Reshaping a nanobody against DndE

The target is the DNA sulfur modification protein DndE from Methanobrevibacter, possibly a single domain of it: MAEGRRIYFDDEDEEKYNKLKTVKIFEKNKTNIDLFSLALIIGLKSGIRTPLGDSARGRVRESTINSSITKYLMMAIAVEEQGINVLANEDDYFKISEEYAKTGIGLLESKYVSEGSNLLDSMEMELVEFYDNKKIDQEE

The starting binder is a nanobody: EVQLVESGGGLVQAGGSLRLSCAASGSSSNIRSTGWYRQAPGKQRVVVASINKKGITYYSNSVKGRFTISRDNAKNTVYLQMNSLKPEDTAVYYCWLSLLGGGHYWGQGTQVTVSS

The site centres on a target loop running from Gly47 to Ser55, with nearby helices contributing Glu12, Glu81, Glu99, Tyr100 and Leu107. Numbering is sequential along each chain, without an antibody scheme. Nothing here is measured: every structure and outcome is a computer prediction. Each design modifies the template, meaning the best binder so far, and is compared with it.

Design 1. Does N52Q weaken or strengthen binding? In the binder's CDR2, Asn52 hydrogen-bonds to the backbone of target Ser46 and rests against Ile48. Prediction: it weakens binding greatly. No reliable complex emerges. Glutamine carries the same amide one carbon farther out, probably too far for this backbone contact.

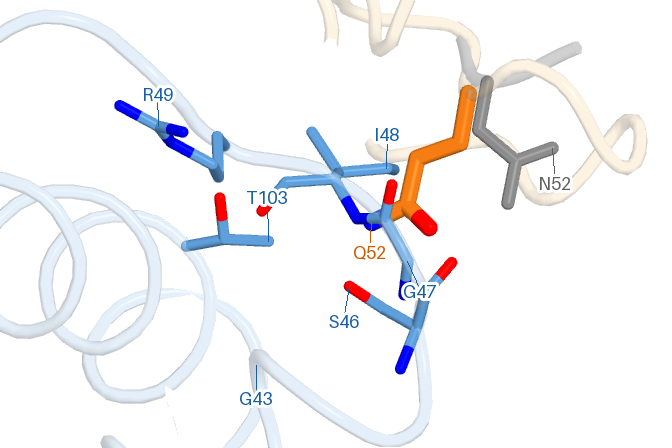
N52Q laid onto the template's pose near target Ser46 and Ile48, with the old side chain gray, the new one orange and target residues blue. Only one of the repeated predictions is pictured each time, with dashes for its possible hydrogen bonds; the text counts only contacts that most of the models share.

Design 2. Is R32Q likely to make the binder stickier? CDR1's Arg32 forms a salt bridge with target Glu81 and a hydrogen bond with Tyr100, but lies against the equally positive Arg49. Prediction: yes, likely stickier. Gln32 keeps the Tyr100 bond and Arg49 packing, and adds hydrogen bonds to the Gly47 and Arg49 backbone. These bonds and the relief from repulsion plausibly outweigh the lost salt bridge. R32Q joins the template.

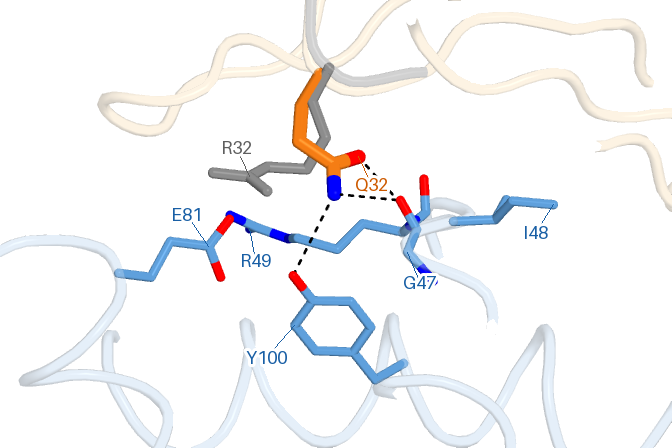
R32Q with target Gly47, Arg49, Glu81 and Tyr100.

Design 3. Would W96L be a step backward? Trp96, at the base of the binder's CDR3, lies against target Thr50 and Pro51. Prediction: yes, binding worsens sharply. The binder finds no dependable placement. Leucine is hydrophobic too, but probably cannot replace the broad, flat ring.

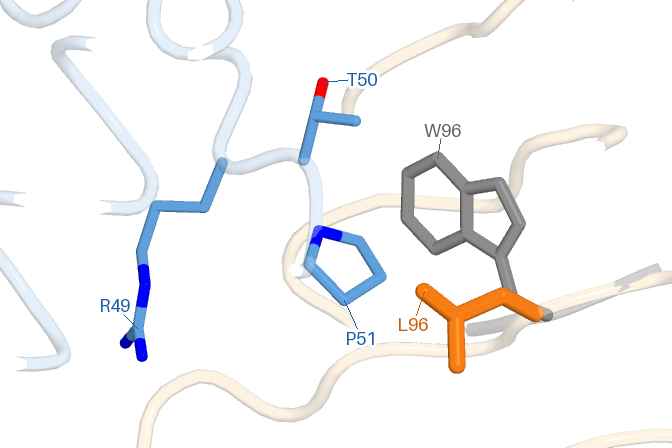
W96L laid onto the template's pose beside target Arg49, Thr50 and Pro51.

Design 4. Say we engineer in W96Y, putting tyrosine where tryptophan meets target Thr50 and Pro51. Gain, loss or no real change? Prediction: a loss. Tyr96 touches both residues, but contacts shift elsewhere, and binder Tyr37 loses its hydrogen bond to the target's Gly53 backbone. The smaller ring may seat the loop less well.

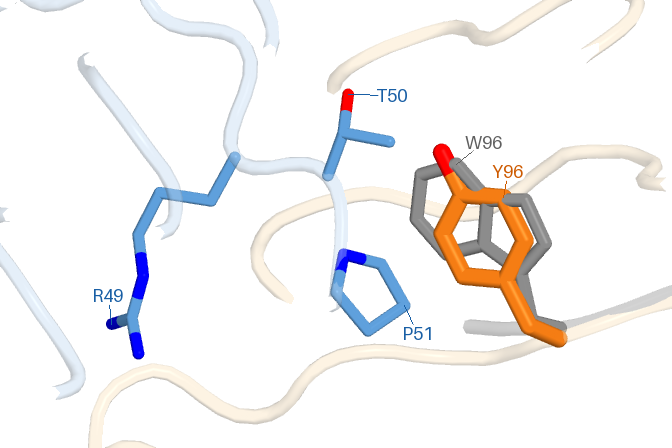
W96Y beside target Arg49, Thr50 and Pro51.

Design 5. Claim: W96V, which swaps that same ring over target Thr50 and Pro51 for valine, binds about as well as the template. True or false? Prediction: false; it binds far worse. As with leucine, the complex is uncertain. Together, the three substitutions suggest that this spot needs a large aromatic surface.

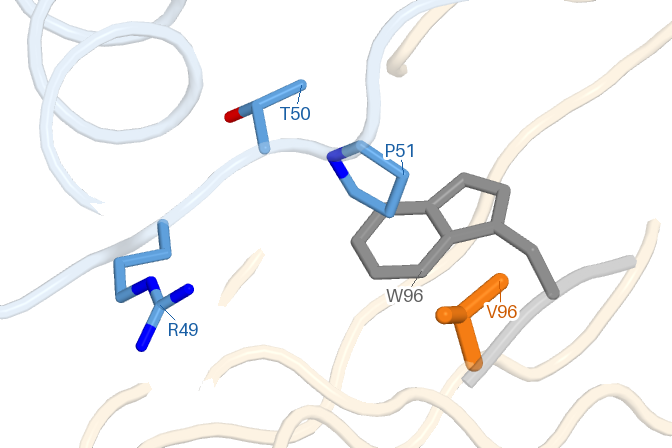
W96V with target Arg49, Thr50 and Pro51.

Design 6. If Q32N and Y58L go in together, is the complex more or less stable? Binder Gln32 bonds to target Gly47, Arg49 and Tyr100, while CDR2's Tyr58 covers helix residues Gly106 and Leu107. Prediction: much less stable. Asn32 holds Arg49 but loses the other two bonds, and Leu58 touches Thr103 and Leu107, leaving Gly106. Shorter reach could hurt at either position, and the effects cannot be separated.

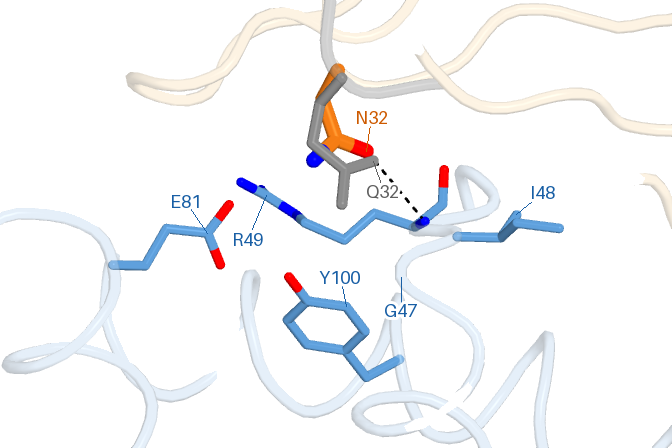
Q32N with target Gly47, Arg49 and Tyr100.

Design 7. Does S33T weaken or strengthen binding? CDR1's Ser33 touches target Ile48 and hydrogen-bonds to the Arg49 backbone. Prediction: it weakens binding greatly. Thr33 keeps those contacts and adds a bond to the Gly47 backbone, but neighbouring Gln32 loses its hold on Arg49, and binder Ser50 loses its bond to target Thr50. The extra methyl probably disturbs a close fit.

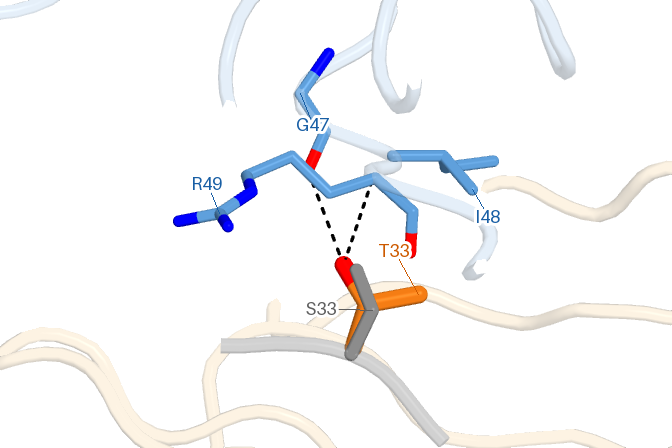
S33T beside target Gly47, Ile48 and Arg49.

Design 8. Are T57G and Y58T likely to make the binder stickier? In CDR2, Thr57 grazes target Ile48, and Tyr58 lies over Gly106 and Leu107. Prediction: no, likely far less sticky. Gly57 makes no lasting contact, while Thr58 touches Ile48 and Leu107 but not Gly106. Losing the ring, loosening the backbone with glycine, or both could be responsible.

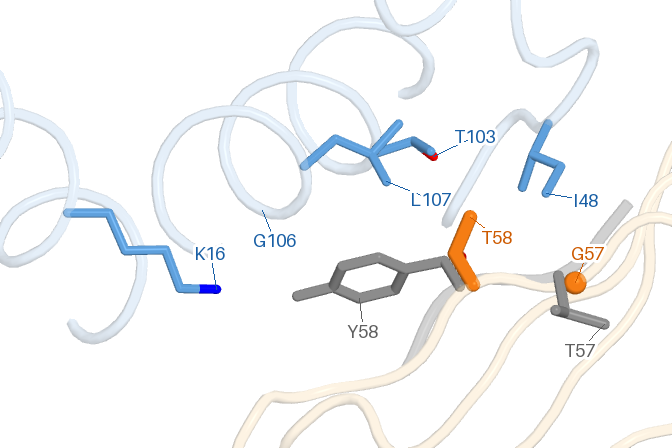
T57G and Y58T with target Ile48, Gly106 and Leu107.

Design 9. Would S50N be a step backward? Ser50, in the binder's CDR2, hydrogen-bonds to target Thr50. Prediction: yes, binding worsens. Asn50 keeps that bond and adds contact with Ile48, while binder Val47 leaves target Lys102. The bulkier side chain may nudge the partners out of alignment, though the contacts give no clear explanation.

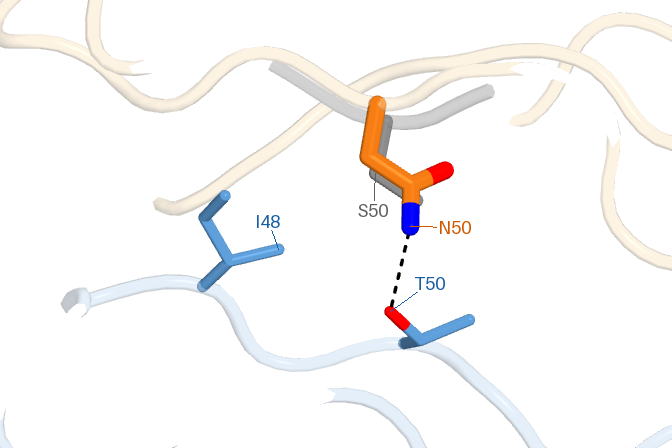
S50N beside target Ile48 and Thr50.

Design 10. Say we engineer in S33P, replacing the serine that touches target Ile48 and bonds to the Arg49 backbone. Gain, loss or no real change? Prediction: a large loss. Pro33 has no persistent target contact, and Gln32 lets go of Gly47 and Arg49. A salt bridge appears between binder Arg45 and target Asp54. Proline has neither a hydroxyl nor a backbone NH, and its rigidity probably reshapes CDR1.

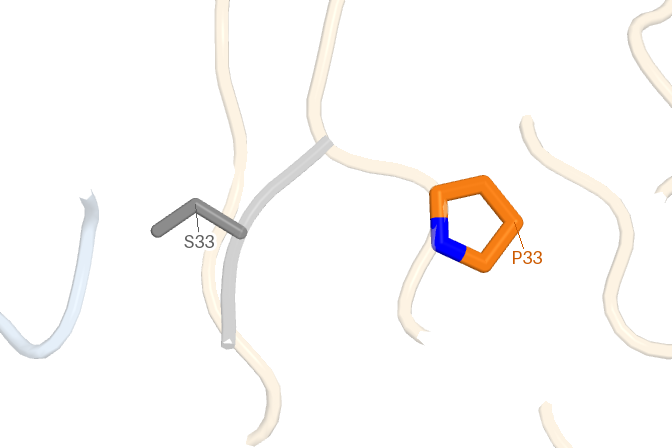
S33P with the old binder laid onto the new pose, where no target residue is close enough to draw.

Design 11. Claim: L99F binds about as well as the template, whose CDR3 residue Leu99 only brushes target Arg49. True or false? Prediction: true, about equally. Phe99 is just as marginal a contact, so the ring probably has little to work with. The template keeps leucine.

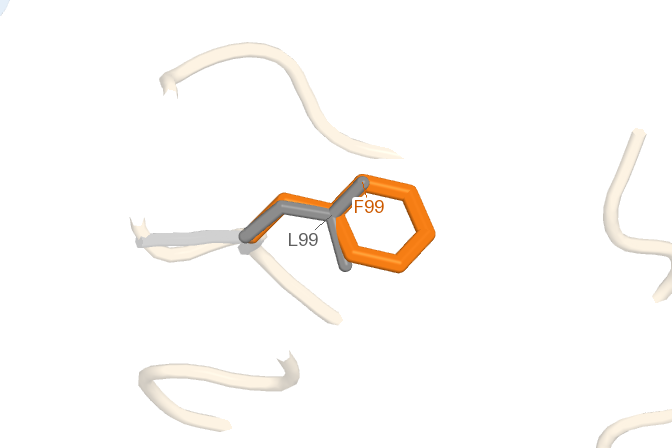
L99F, with no target residue near enough to draw.

Design 12. If L100R and G102P go into CDR3, is the complex more or less stable? Leu100 skims target Arg49, Glu81 and Gln82, and Gly102 skims Gln82. Prediction: more stable. Arg100 hydrogen-bonds to the Glu81 backbone, Pro102 rests on Asp92, and binder Gly101 gains a backbone hydrogen bond to Arg49. Ser33 loses contact with Ile48. Arginine may suit this acidic patch and proline may steady CDR3, but neither can be credited alone. Both join the template.

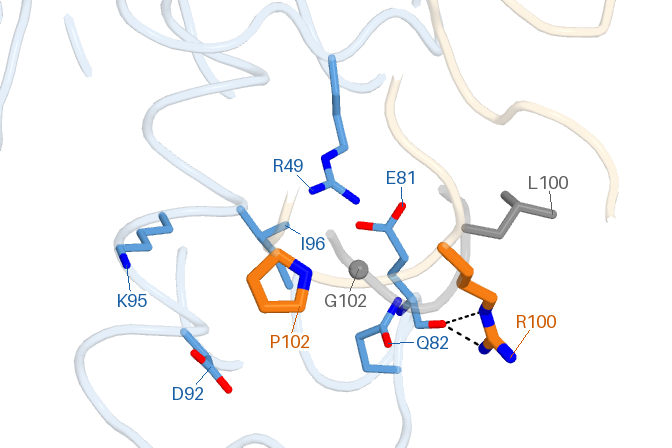
L100R and G102P with target Arg49, Glu81, Gln82 and Asp92.

Design 13. Do I56K and Y58L weaken or strengthen binding? CDR2's Ile56 lightly touches target Ser46 and Ile48, while Tyr58 covers Gly106 and Leu107. Prediction: they weaken it. Lys56 settles against Ser46, and Leu58 keeps only Leu107. The binder's framework also loses contacts with target Glu12, Asp54 and Ser55. Every design lacking Tyr58 fares worse, which suggests the ring matters, but each carries a second substitution.

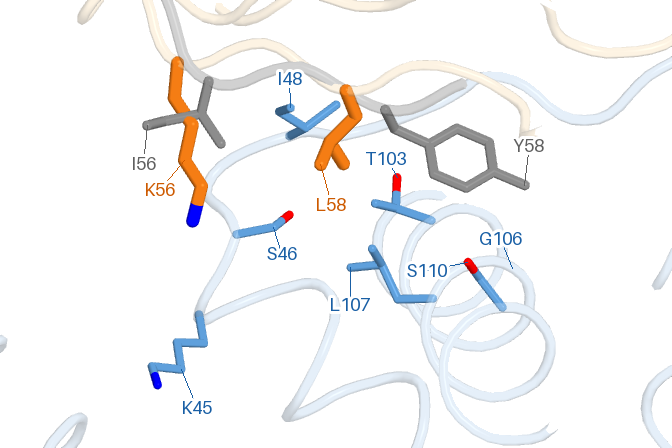
I56K and Y58L with target Ser46, Ile48, Gly106 and Leu107.

Design 14. Is S33Y likely to make the binder stickier? Binder Ser33 now lies against target Arg49 and bonds to its backbone. Prediction: no, likely less sticky. Tyr33 touches Ile48 and Arg49 and bonds to Tyr100, but the backbone bond goes, along with Gln32's Gly47 bond and Arg49 packing. Threonine, proline and tyrosine all disturb Gln32, so serine probably lets the pair fit together.

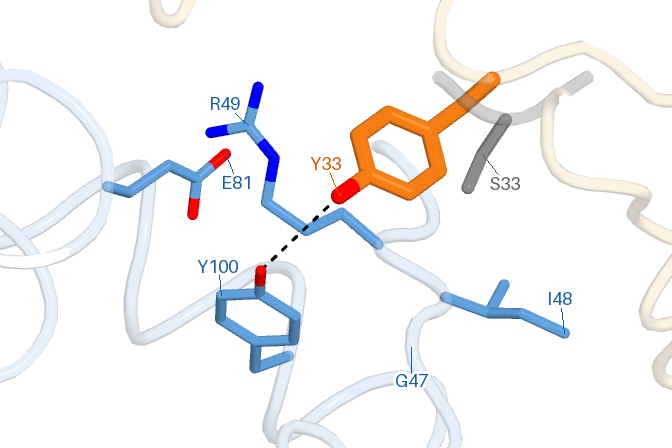
S33Y with target Gly47, Ile48, Arg49 and Tyr100.

Design 15. Would S50H with G103M be a step backward? Binder Ser50 bonds to target Thr50, and CDR3's Gly103 sits at the fringe of Arg49. Prediction: yes, binding worsens sharply. No trustworthy arrangement emerges. Crowding at position 50 would agree with the asparagine result, but methionine could also distort CDR3.

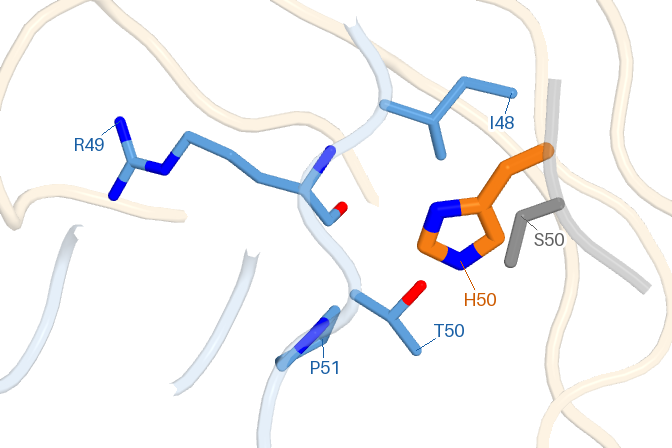
S50H near target Ile48, Arg49, Thr50 and Pro51.

The best binder overall is design 12, carrying R32Q, L100R and G102P. Its interface is confidently modelled, and it is predicted to bind better than the starting nanobody: EVQLVESGGGLVQAGGSLRLSCAASGSSSNIQSTGWYRQAPGKQRVVVASINKKGITYYSNSVKGRFTISRDNAKNTVYLQMNSLKPEDTAVYYCWLSLRGPGHYWGQGTQVTVSS

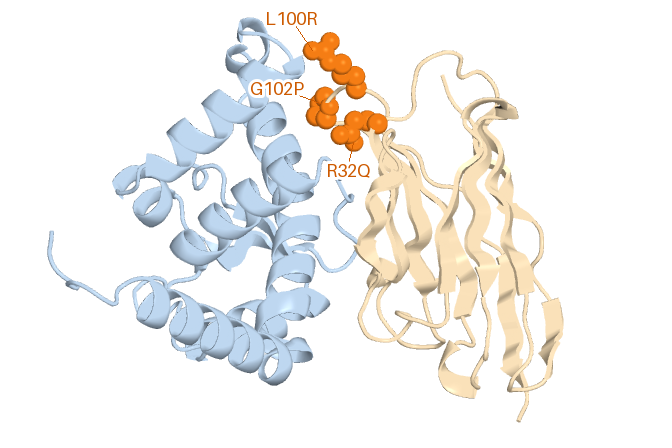
The final complex, with the target pale blue, the binder pale orange and the side chains that differ from the start as orange spheres.

What does this target want? The predictions favor a close fit along its Gly47–Ser55 loop, with compact polar side chains supplying hydrogen bonds. On the binder, that means neutral Gln32 beside target Arg49, small serines at 33 and 50, and Asn52 against the Ser46 and Gly47 backbone. They also favor broad rings: Trp96 on target Thr50 and Pro51 and, less certainly, Tyr58 on Gly106 and Leu107.

In CDR3, Arg100 and Pro102 are favored as a pair, reaching target Glu81 and Asp92, while position 99 accepts leucine or phenylalanine. Binder Tyr37, Gln44 to Val47, Asn61, His104 and Trp106 complete the modelled interface, though no design tests them. The predictions argue against a positive charge at binder position 32, enlarging Ser33, Ser50 or Asn52, proline at 33, and shrinking Trp96. A new contact is of little use if it unsettles those around it.